# Side-chain chemistry of a minibinder against the ribonuclease P protein component

A surface crowded with arginine and lysine poses a particular chemical problem, because these side chains combine a charged tip with a long hydrocarbon stem. The site studied here, on the ribonuclease P protein component from an unclassified Candidatus Latescibacteria organism, mixed such residues with exposed hydrophobic ones. All structures and effects on binding came from a prediction model, and none was measured.

Target sequence: MKGTLRSQRDIRRVLSEGNRKRGKTLDIRYRRAEQVRMAILVGRKHGNAVRRNRIKRRLREVWRKKRPYLSGTWEVLILPQRTARNGSVSQWDEELSDLLKSAGLMERNMVLRSP

Starting minibinder, 75 residues: MIILEKPKEGYRRYVLMWLDEKGKVNYIYVYAPKDLSEEELEAVLDEYYKEMAKILIENGYEELVDYIFIMEADD

Co-folded model of the target and the binder:
């Protein structure tokens, strides 16, 4: 997929050199880059490959919704935590938005269109 | 730091990663045969994960077990 961090060297670089923000169920690492790329690192504690791939798939969908609103070009790693086992997509969606805004990767100027 | 010997031909190289309590990245190379089915490969890699998790727990770092990752090494 275009926009995916696939190289273990590139992933290690974001982990070692990137900034960190930690939420309730998601941990993110991020660094300024020349193009927007993302990867999801699901630790093996989350279960077997089927369960880990399901988590990846759901978080990729959450990311897809936010990608157009990024401010600047960043490489981002999303690390679901143990508590994310019970998290819903809506909880991840809200938390990732908050983390990205807190990290300065998204503008807080979204127009509220309802109450 | 344990460094595994490079095996004979027929193995693919993986990076076993873990983050320490300061958030720094640590890694070693581990190996699995090329000819494994997807299920067999998962079992082999899971054994490497279990060994690293055991080490972290024995040294008082059980929270860091959440930050053990394995991925195929770059070419």
């Amino acid at each position: 997929m275009k926009g995916t961090l696939r190289s273990q060297r590139d992933i290690r670089r974001v982990l070692s050199e990137g900034n960190r923000k930690r939420g309730k169920t998601l941990d993110i690492r991020y660094r300024r880059a020349e193009q927007v790329r993302m990867a999801i690192l699901v630790g093996r504690k989350h279960g077997n490959a089927v369960r880990r791939n399901r988590i990846k798939r759901r978080l990729r969908e959450v990311w897809r919704k936010k990608r157009p609103y990024l401010s600047g070009t960043w490489e981002v790693l999303i690390l679901p935590q143990r508590t994310a086992r019970n998290g819903s997509v809506s909880q991840w969606d809200e938390e990732l938005s908050d983390l990205l805004k807190s990290a300065g990767l998204m503008e807080r100027n979204m127009v509220l269109r309802s109450p | 730091m344990i460094i595994l010997e490079k095996p004979k031909e027929g193995y693919r190289r993986y990076v076993l990663m873990w983050l320490d309590e300061k958030g720094k990245v640590n890694y070693i190379y581990v190996y699995a045969p090329k000819d494994l089915s997807e299920e067999e490969l998962e079992a082999v890699l899971d054994e490497y994960y279990k060994e690293m998790a055991k080490i972290l727990i024995e040294n008082g770092y059980e929270e860091l077990v959440d930050y053990i990752f394995i991925m195929e090494a770059d070419d």

Each trial made one mutation in the baseline, the best design up to that point. Mutated positions always belong to the binder.

## Trial 1: Glu42→Gly

The Glu42→Gly variant showed a loss in predicted affinity and was discarded. Glu42, in the first helix, had formed salt bridges with target Arg44 and Arg52 and rested against Ala49. Glycine only grazed Arg44, and losing the charge pairing probably explained the decline.

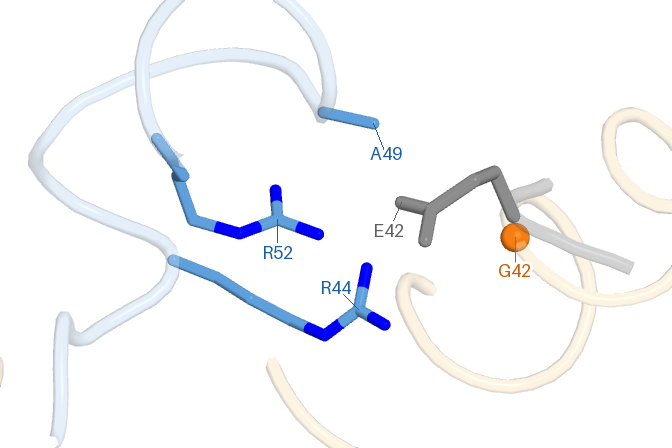
Glu42→Gly beside target Arg44, Ala49 and Arg52, with the old side chain in gray, the new in orange and target residues in blue. The close-ups each come from a single predicted structure, whose polar contacts are dashed; the discussion ignores those that don't recur across predictions.

## Trial 2: Glu38→Asp

Following Glu38→Asp, the binder was predicted to bind about as tightly as the baseline, which stood. Neither acid made a lasting target contact from this first-helix position, so shortening the side chain presumably mattered little.

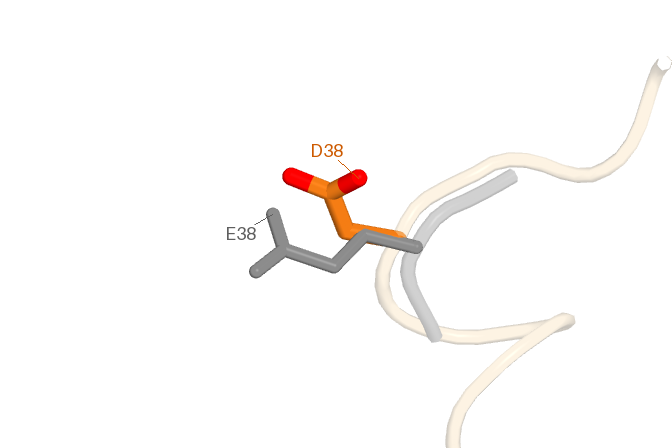
Glu38→Asp, with no target residue close enough to be drawn.

## Trial 3: Ile70→Met

The Ile70→Met variant was expected to bind about as well as the baseline and was not kept. Isoleucine, in the third strand, had packed against target Arg44. Methionine made only marginal contact there, yet its flexible hydrophobic chain appeared to be accommodated.

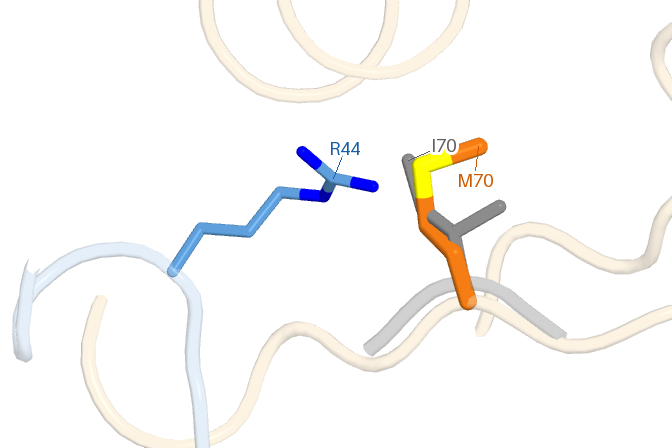
Ile70→Met next to target Arg44.

## Trial 4: Phe69→Leu

Phe69→Leu produced essentially no change in predicted affinity, and phenylalanine stayed. Its ring, on the third strand, had covered target Leu41, Val42, Gly43 and Leu79, whereas leucine reached only Leu41. New packing elsewhere, including binder Leu45 against target Arg44, may have compensated.

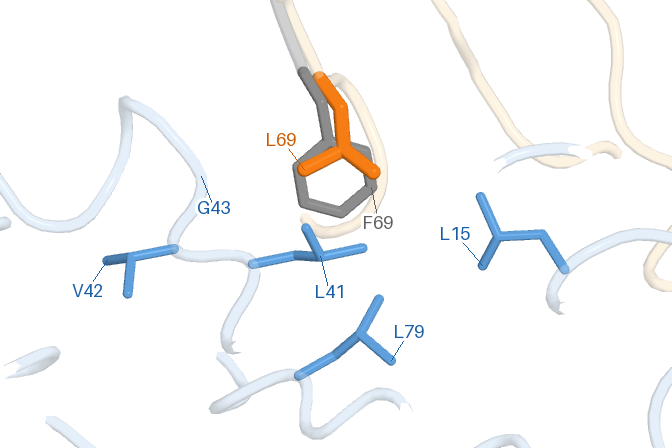
Phe69→Leu among target Leu15, Leu41, Val42, Gly43 and Leu79.

## Trial 5: Ile70→Tyr

Following Ile70→Tyr, the modelled binder bound far less tightly, and the mutation was rejected. Tyrosine still lay against target Arg44, but hydrogen bonds shifted across the interface. Although some formed, binder Tyr67 lost its bond to target Gln81, and binder Asp74 lost bonds to target Ser7 and Gln8. A rigid ring may have displaced the strand where methionine could adapt.

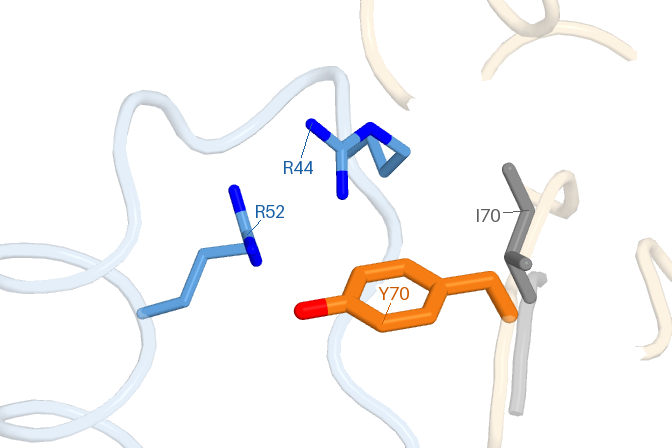
Ile70→Tyr near target Arg44 and Arg52.

## Trial 6: Ile68→Val

The Ile68→Val variant was expected to match the baseline in affinity, so isoleucine remained. Both residues merely brushed target Gly43 and Arg44. Valine preserved the β-branched, hydrophobic character that generally suits a strand.

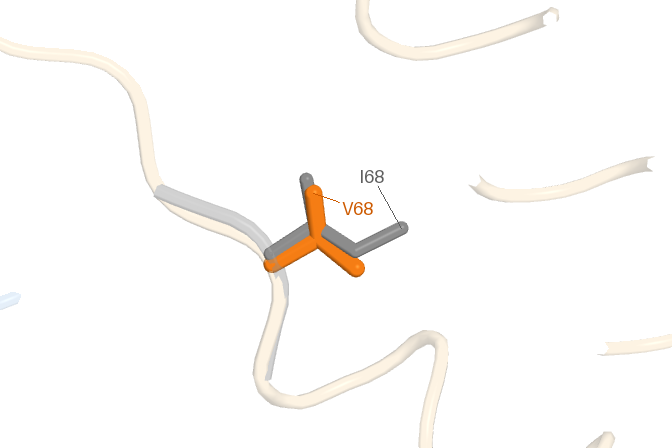
Ile68→Val, with no target residue within drawing range.

## Trial 7: Ile68→Asp

Ile68→Asp lowered the computed affinity and was dropped. Asp68 gained a backbone-to-backbone hydrogen bond with target Arg44, but its carboxylate formed no salt bridge, and binder Glu42 and Tyr49 lost their interactions with that arginine. Aspartate is a poor strand former and may have disturbed the local structure.

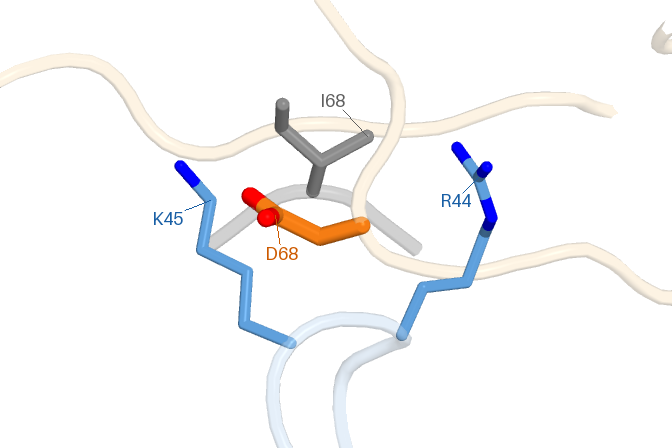
Ile68→Asp alongside target Arg44 and Lys45.

## Trial 8: Glu42→Lys

After Glu42→Lys, binding was predicted to be much weaker, and glutamate was retained. The salt bridges to target Arg44 and Arg52 disappeared, leaving only a glancing contact with Arg44. Whereas glycine had removed an attraction, lysine probably added repulsion as well.

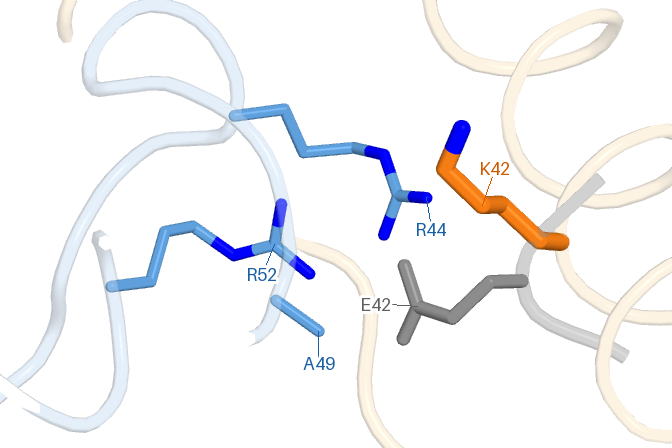
Glu42→Lys with target Arg44, Ala49 and Arg52.

## Trial 9: Met17→Tyr

The Met17→Tyr variant was expected to bind less tightly than the baseline and was set aside. Methionine, in the first strand, had packed against target Arg12. Tyrosine kept this contact and added packing and a hydrogen bond with target Gln8. However, binder Tyr67 lost hydrogen bonds to target Asp27 and Gln81, and binder Asp74 lost its bond to target Ser7, suggesting that the ring fitted at the expense of other regions.

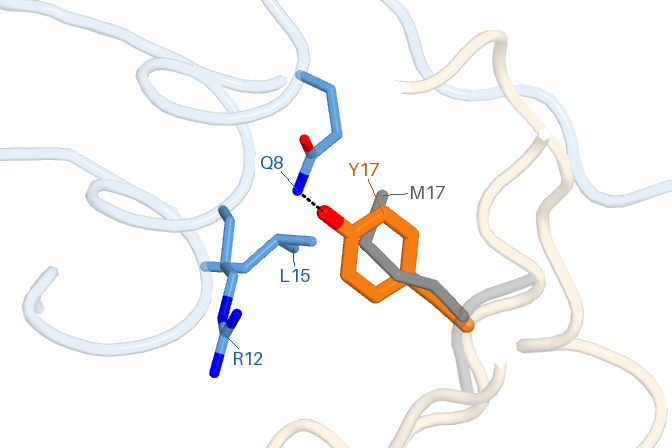
Met17→Tyr facing target Gln8, Arg12 and Leu15.

## Trial 10: Asp66→Leu

Asp66→Leu gave a gain in predicted affinity and became the new baseline. Aspartate, in the second helix, had formed salt bridges with target Lys45 and Arg82, and leucine packed against the same residues instead. Binder Tyr49 and Val65 also closed onto Lys45, and binder Ile68 formed a backbone hydrogen bond with target Arg44, although binder Tyr67 lost its bond to target Gln81. Exposed salt bridges compete with water, so covering the hydrocarbon stems of these basic residues may have been worth more.

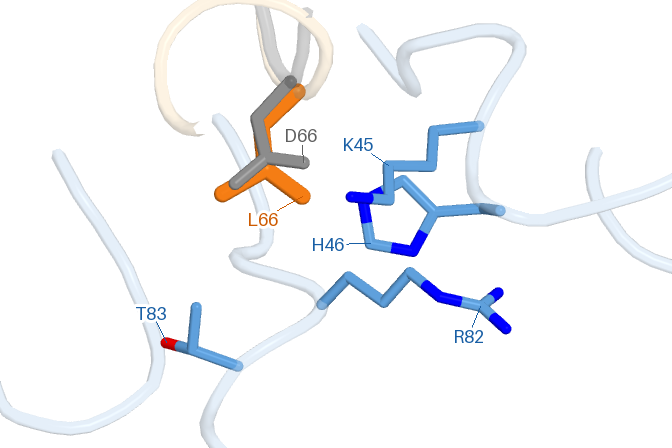
Asp66→Leu near target Lys45, His46, Arg82 and Thr83.

## Trial 11: Phe69→Tyr

Following Phe69→Tyr, the binder was predicted to bind more tightly, and this variant, carrying Leu66 and Tyr69, became the baseline. The ring still covered target Leu41, Val42 and Gly43 but no longer packed against Leu79. No hydrogen bond from the hydroxyl to the target appeared, so the contacts left the improvement unexplained.

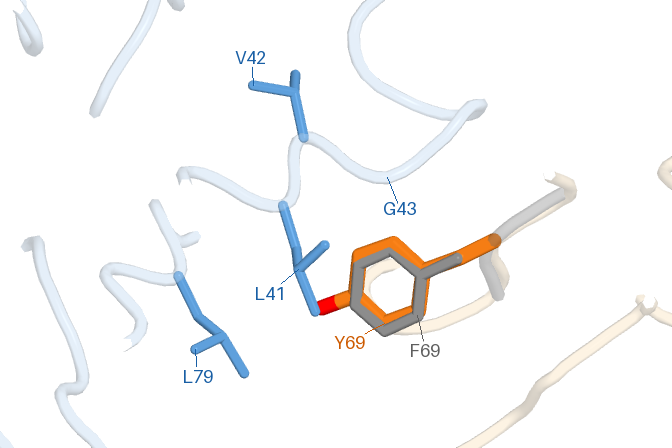
Phe69→Tyr against target Leu41, Val42, Gly43 and Leu79.

## Trial 12: Glu42→Arg

The Glu42→Arg variant was expected to bind far less tightly than the baseline and was rejected. Arg42 lost the salt bridges to target Arg44 and Arg52 and made no stable contact of its own. Binder Asp46 paired with target Arg44, evidently without making up the deficit. As with lysine, like charges probably repelled.

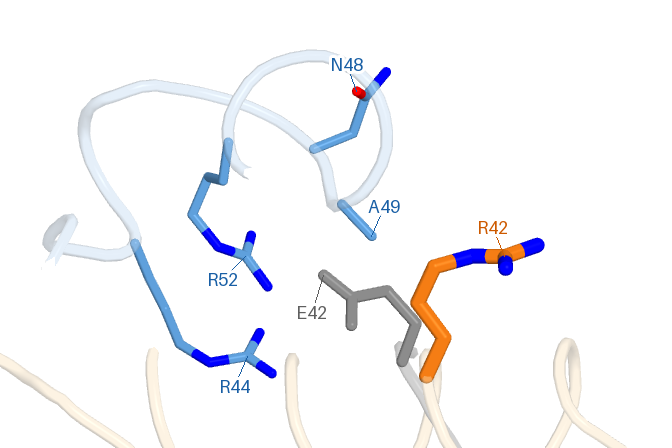
Glu42→Arg near target Arg44, Asn48, Ala49 and Arg52.

## Trial 13: Tyr69→Lys

Tyr69→Lys caused a large loss in predicted affinity, so tyrosine stayed. Lysine lay against the same target residues, Leu41, Val42 and Gly43, but the backbone of binder Lys22 and Gly23 lost hydrogen bonds to target Arg20 and Arg29, respectively. Since leucine, phenylalanine and tyrosine had all been accepted, the likely cause was a positive charge on a nonpolar patch in basic surroundings.

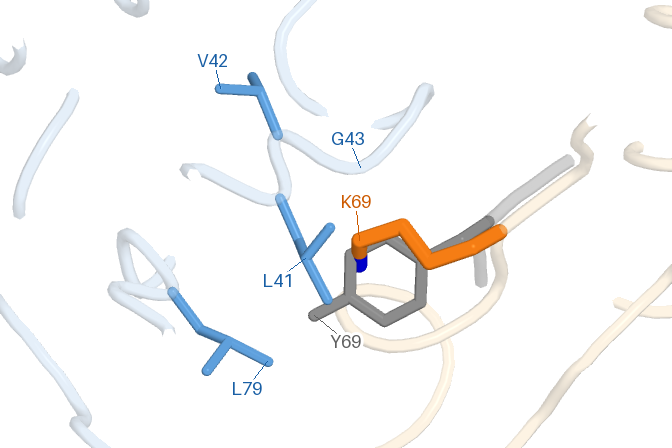
Tyr69→Lys over target Leu41, Val42, Gly43 and Leu79.

## Trial 14: Ile68→Leu

With Ile68→Leu, the modelled binder bound less tightly, and the baseline was unchanged. The backbone hydrogen bond to target Arg44 survived, while binder Tyr49 lost its packing against target Lys45. Leucine is an isomer of isoleucine without the β-branch that valine shares, which pointed to shape as the likely requirement.

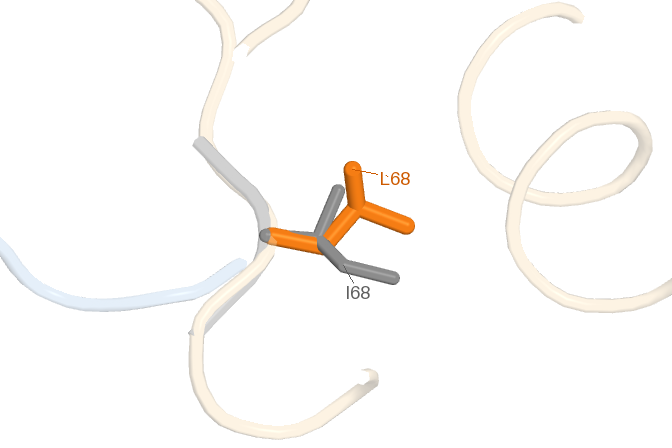
Ile68→Leu, with no target residue near enough to be shown.

## Trial 15: Ile68→Phe

The Ile68→Phe variant was expected to bind much more weakly and was discarded. Its backbone still bonded to target Arg44, but the ring gained no target contact, and binder Gly23 lost its hydrogen bond to target Arg29. A bulky residue without a β-branch may have upset the binder's own packing.

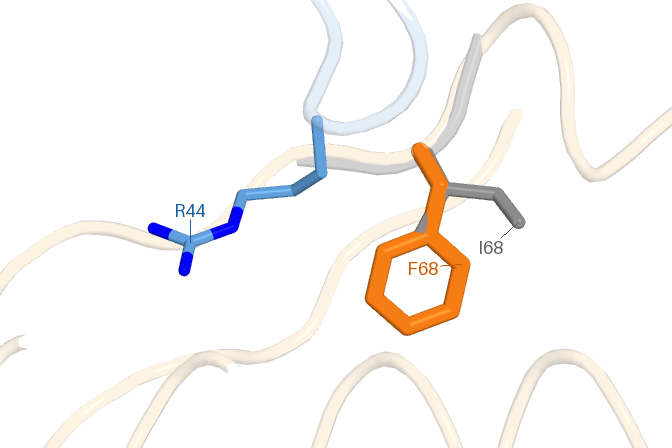
Ile68→Phe beside target Arg44.

## Trial 16: Leu19→Ile

Leu19→Ile reduced the computed affinity and was not adopted. Leucine, in the first strand, had lightly touched target Leu15, Arg29 and Leu79, whereas isoleucine fell short of Leu79. Binder Lys22 also lost its backbone hydrogen bond to target Arg20, so the altered branching may have shifted the adjoining loop.

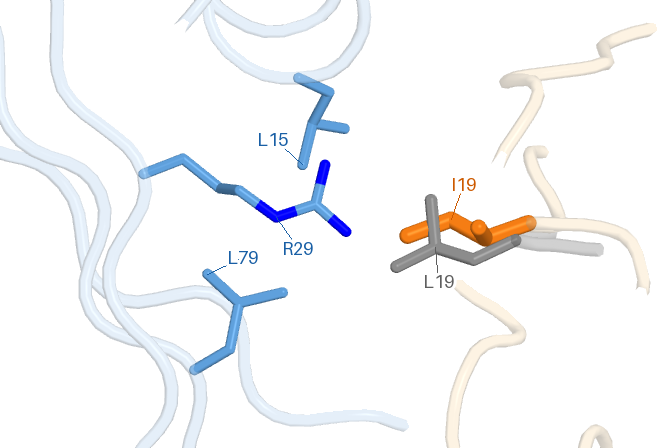
Leu19→Ile near target Leu15, Arg29 and Leu79.

## Trial 17: Glu72→Gln

Following Glu72→Gln, predicted binding was about as tight as before, and the baseline stood. Both residues only skimmed target Gln8 from the third strand. With no salt bridge to the target at stake, the charge appeared dispensable.

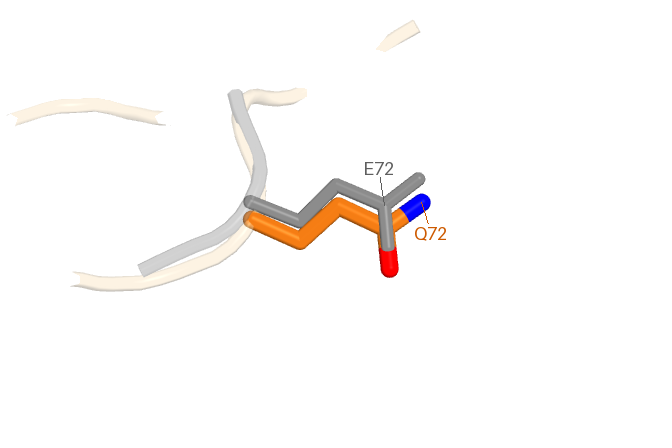
Glu72→Gln, with no target residue close enough to appear.

## Trial 18: Leu45→Tyr

The Leu45→Tyr variant was expected to bind less tightly than the baseline and was not kept. In the first helix, leucine's slight contact with target Arg44 gave way to fuller packing by tyrosine, and binder Asp46 gained a salt bridge to that arginine. These contacts did not account for the decline.

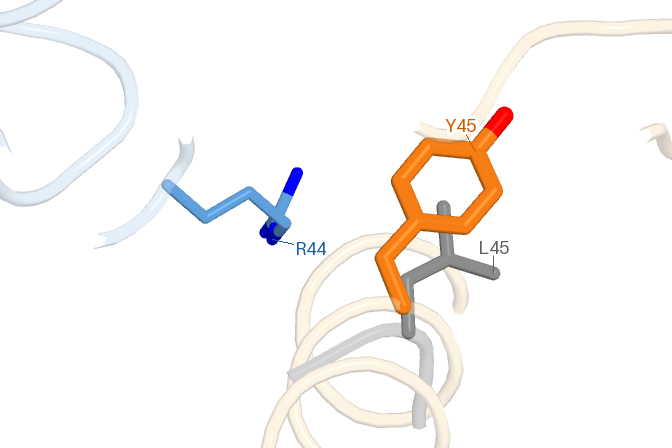
Leu45→Tyr against target Arg44.

## The resulting design

The best design carried Asp66→Leu + Phe69→Tyr. Its predicted binding was far better than that of the starting design, and its interface was modelled with confidence.

Final sequence: MIILEKPKEGYRRYVLMWLDEKGKVNYIYVYAPKDLSEEELEAVLDEYYKEMAKILIENGYEELVLYIYIMEADD

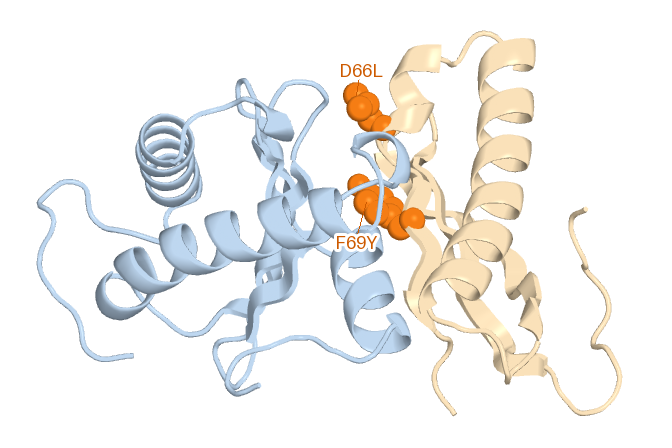
The whole final complex, with the target in pale blue, the binder in pale orange and the side chains that differ from the start as orange spheres.

## What the predictions favored

The predictions favored matching each basic target residue individually. Target Arg44 and Arg52 called for an acid at binder position 42, where glutamate outperformed glycine and, by a wide margin, lysine and arginine. Target Lys45 was better served by nonpolar packing, with leucine at binder position 66 joined by Tyr49 and Val65.

In the binder's third strand, position 69 needed an uncharged residue over target Leu41, Val42 and Gly43, preferably tyrosine. Position 68, whose backbone bonded to target Arg44, suited β-branched isoleucine or valine, and position 70 suited isoleucine or methionine. Elsewhere, methionine was preferred at 17 and leucine at 19 and 45.

The remaining interface was not tested by mutation. Binder Val15, Val25, Tyr27 and Met71 lay along the target helix spanning Gln8 to Ser16, while binder Asp74 engaged target Ser7, Gln8 and Arg9. Binder Lys22, Gly23 and Tyr67 hydrogen-bonded to target Arg20, Arg29 and Asp27, respectively.

The predictions argued against positive charge at binder positions 42 and 69, against aspartate or leucine at 68, and against the aromatic rings tried at 17, 45, 68 and 70, even where a ring added contacts.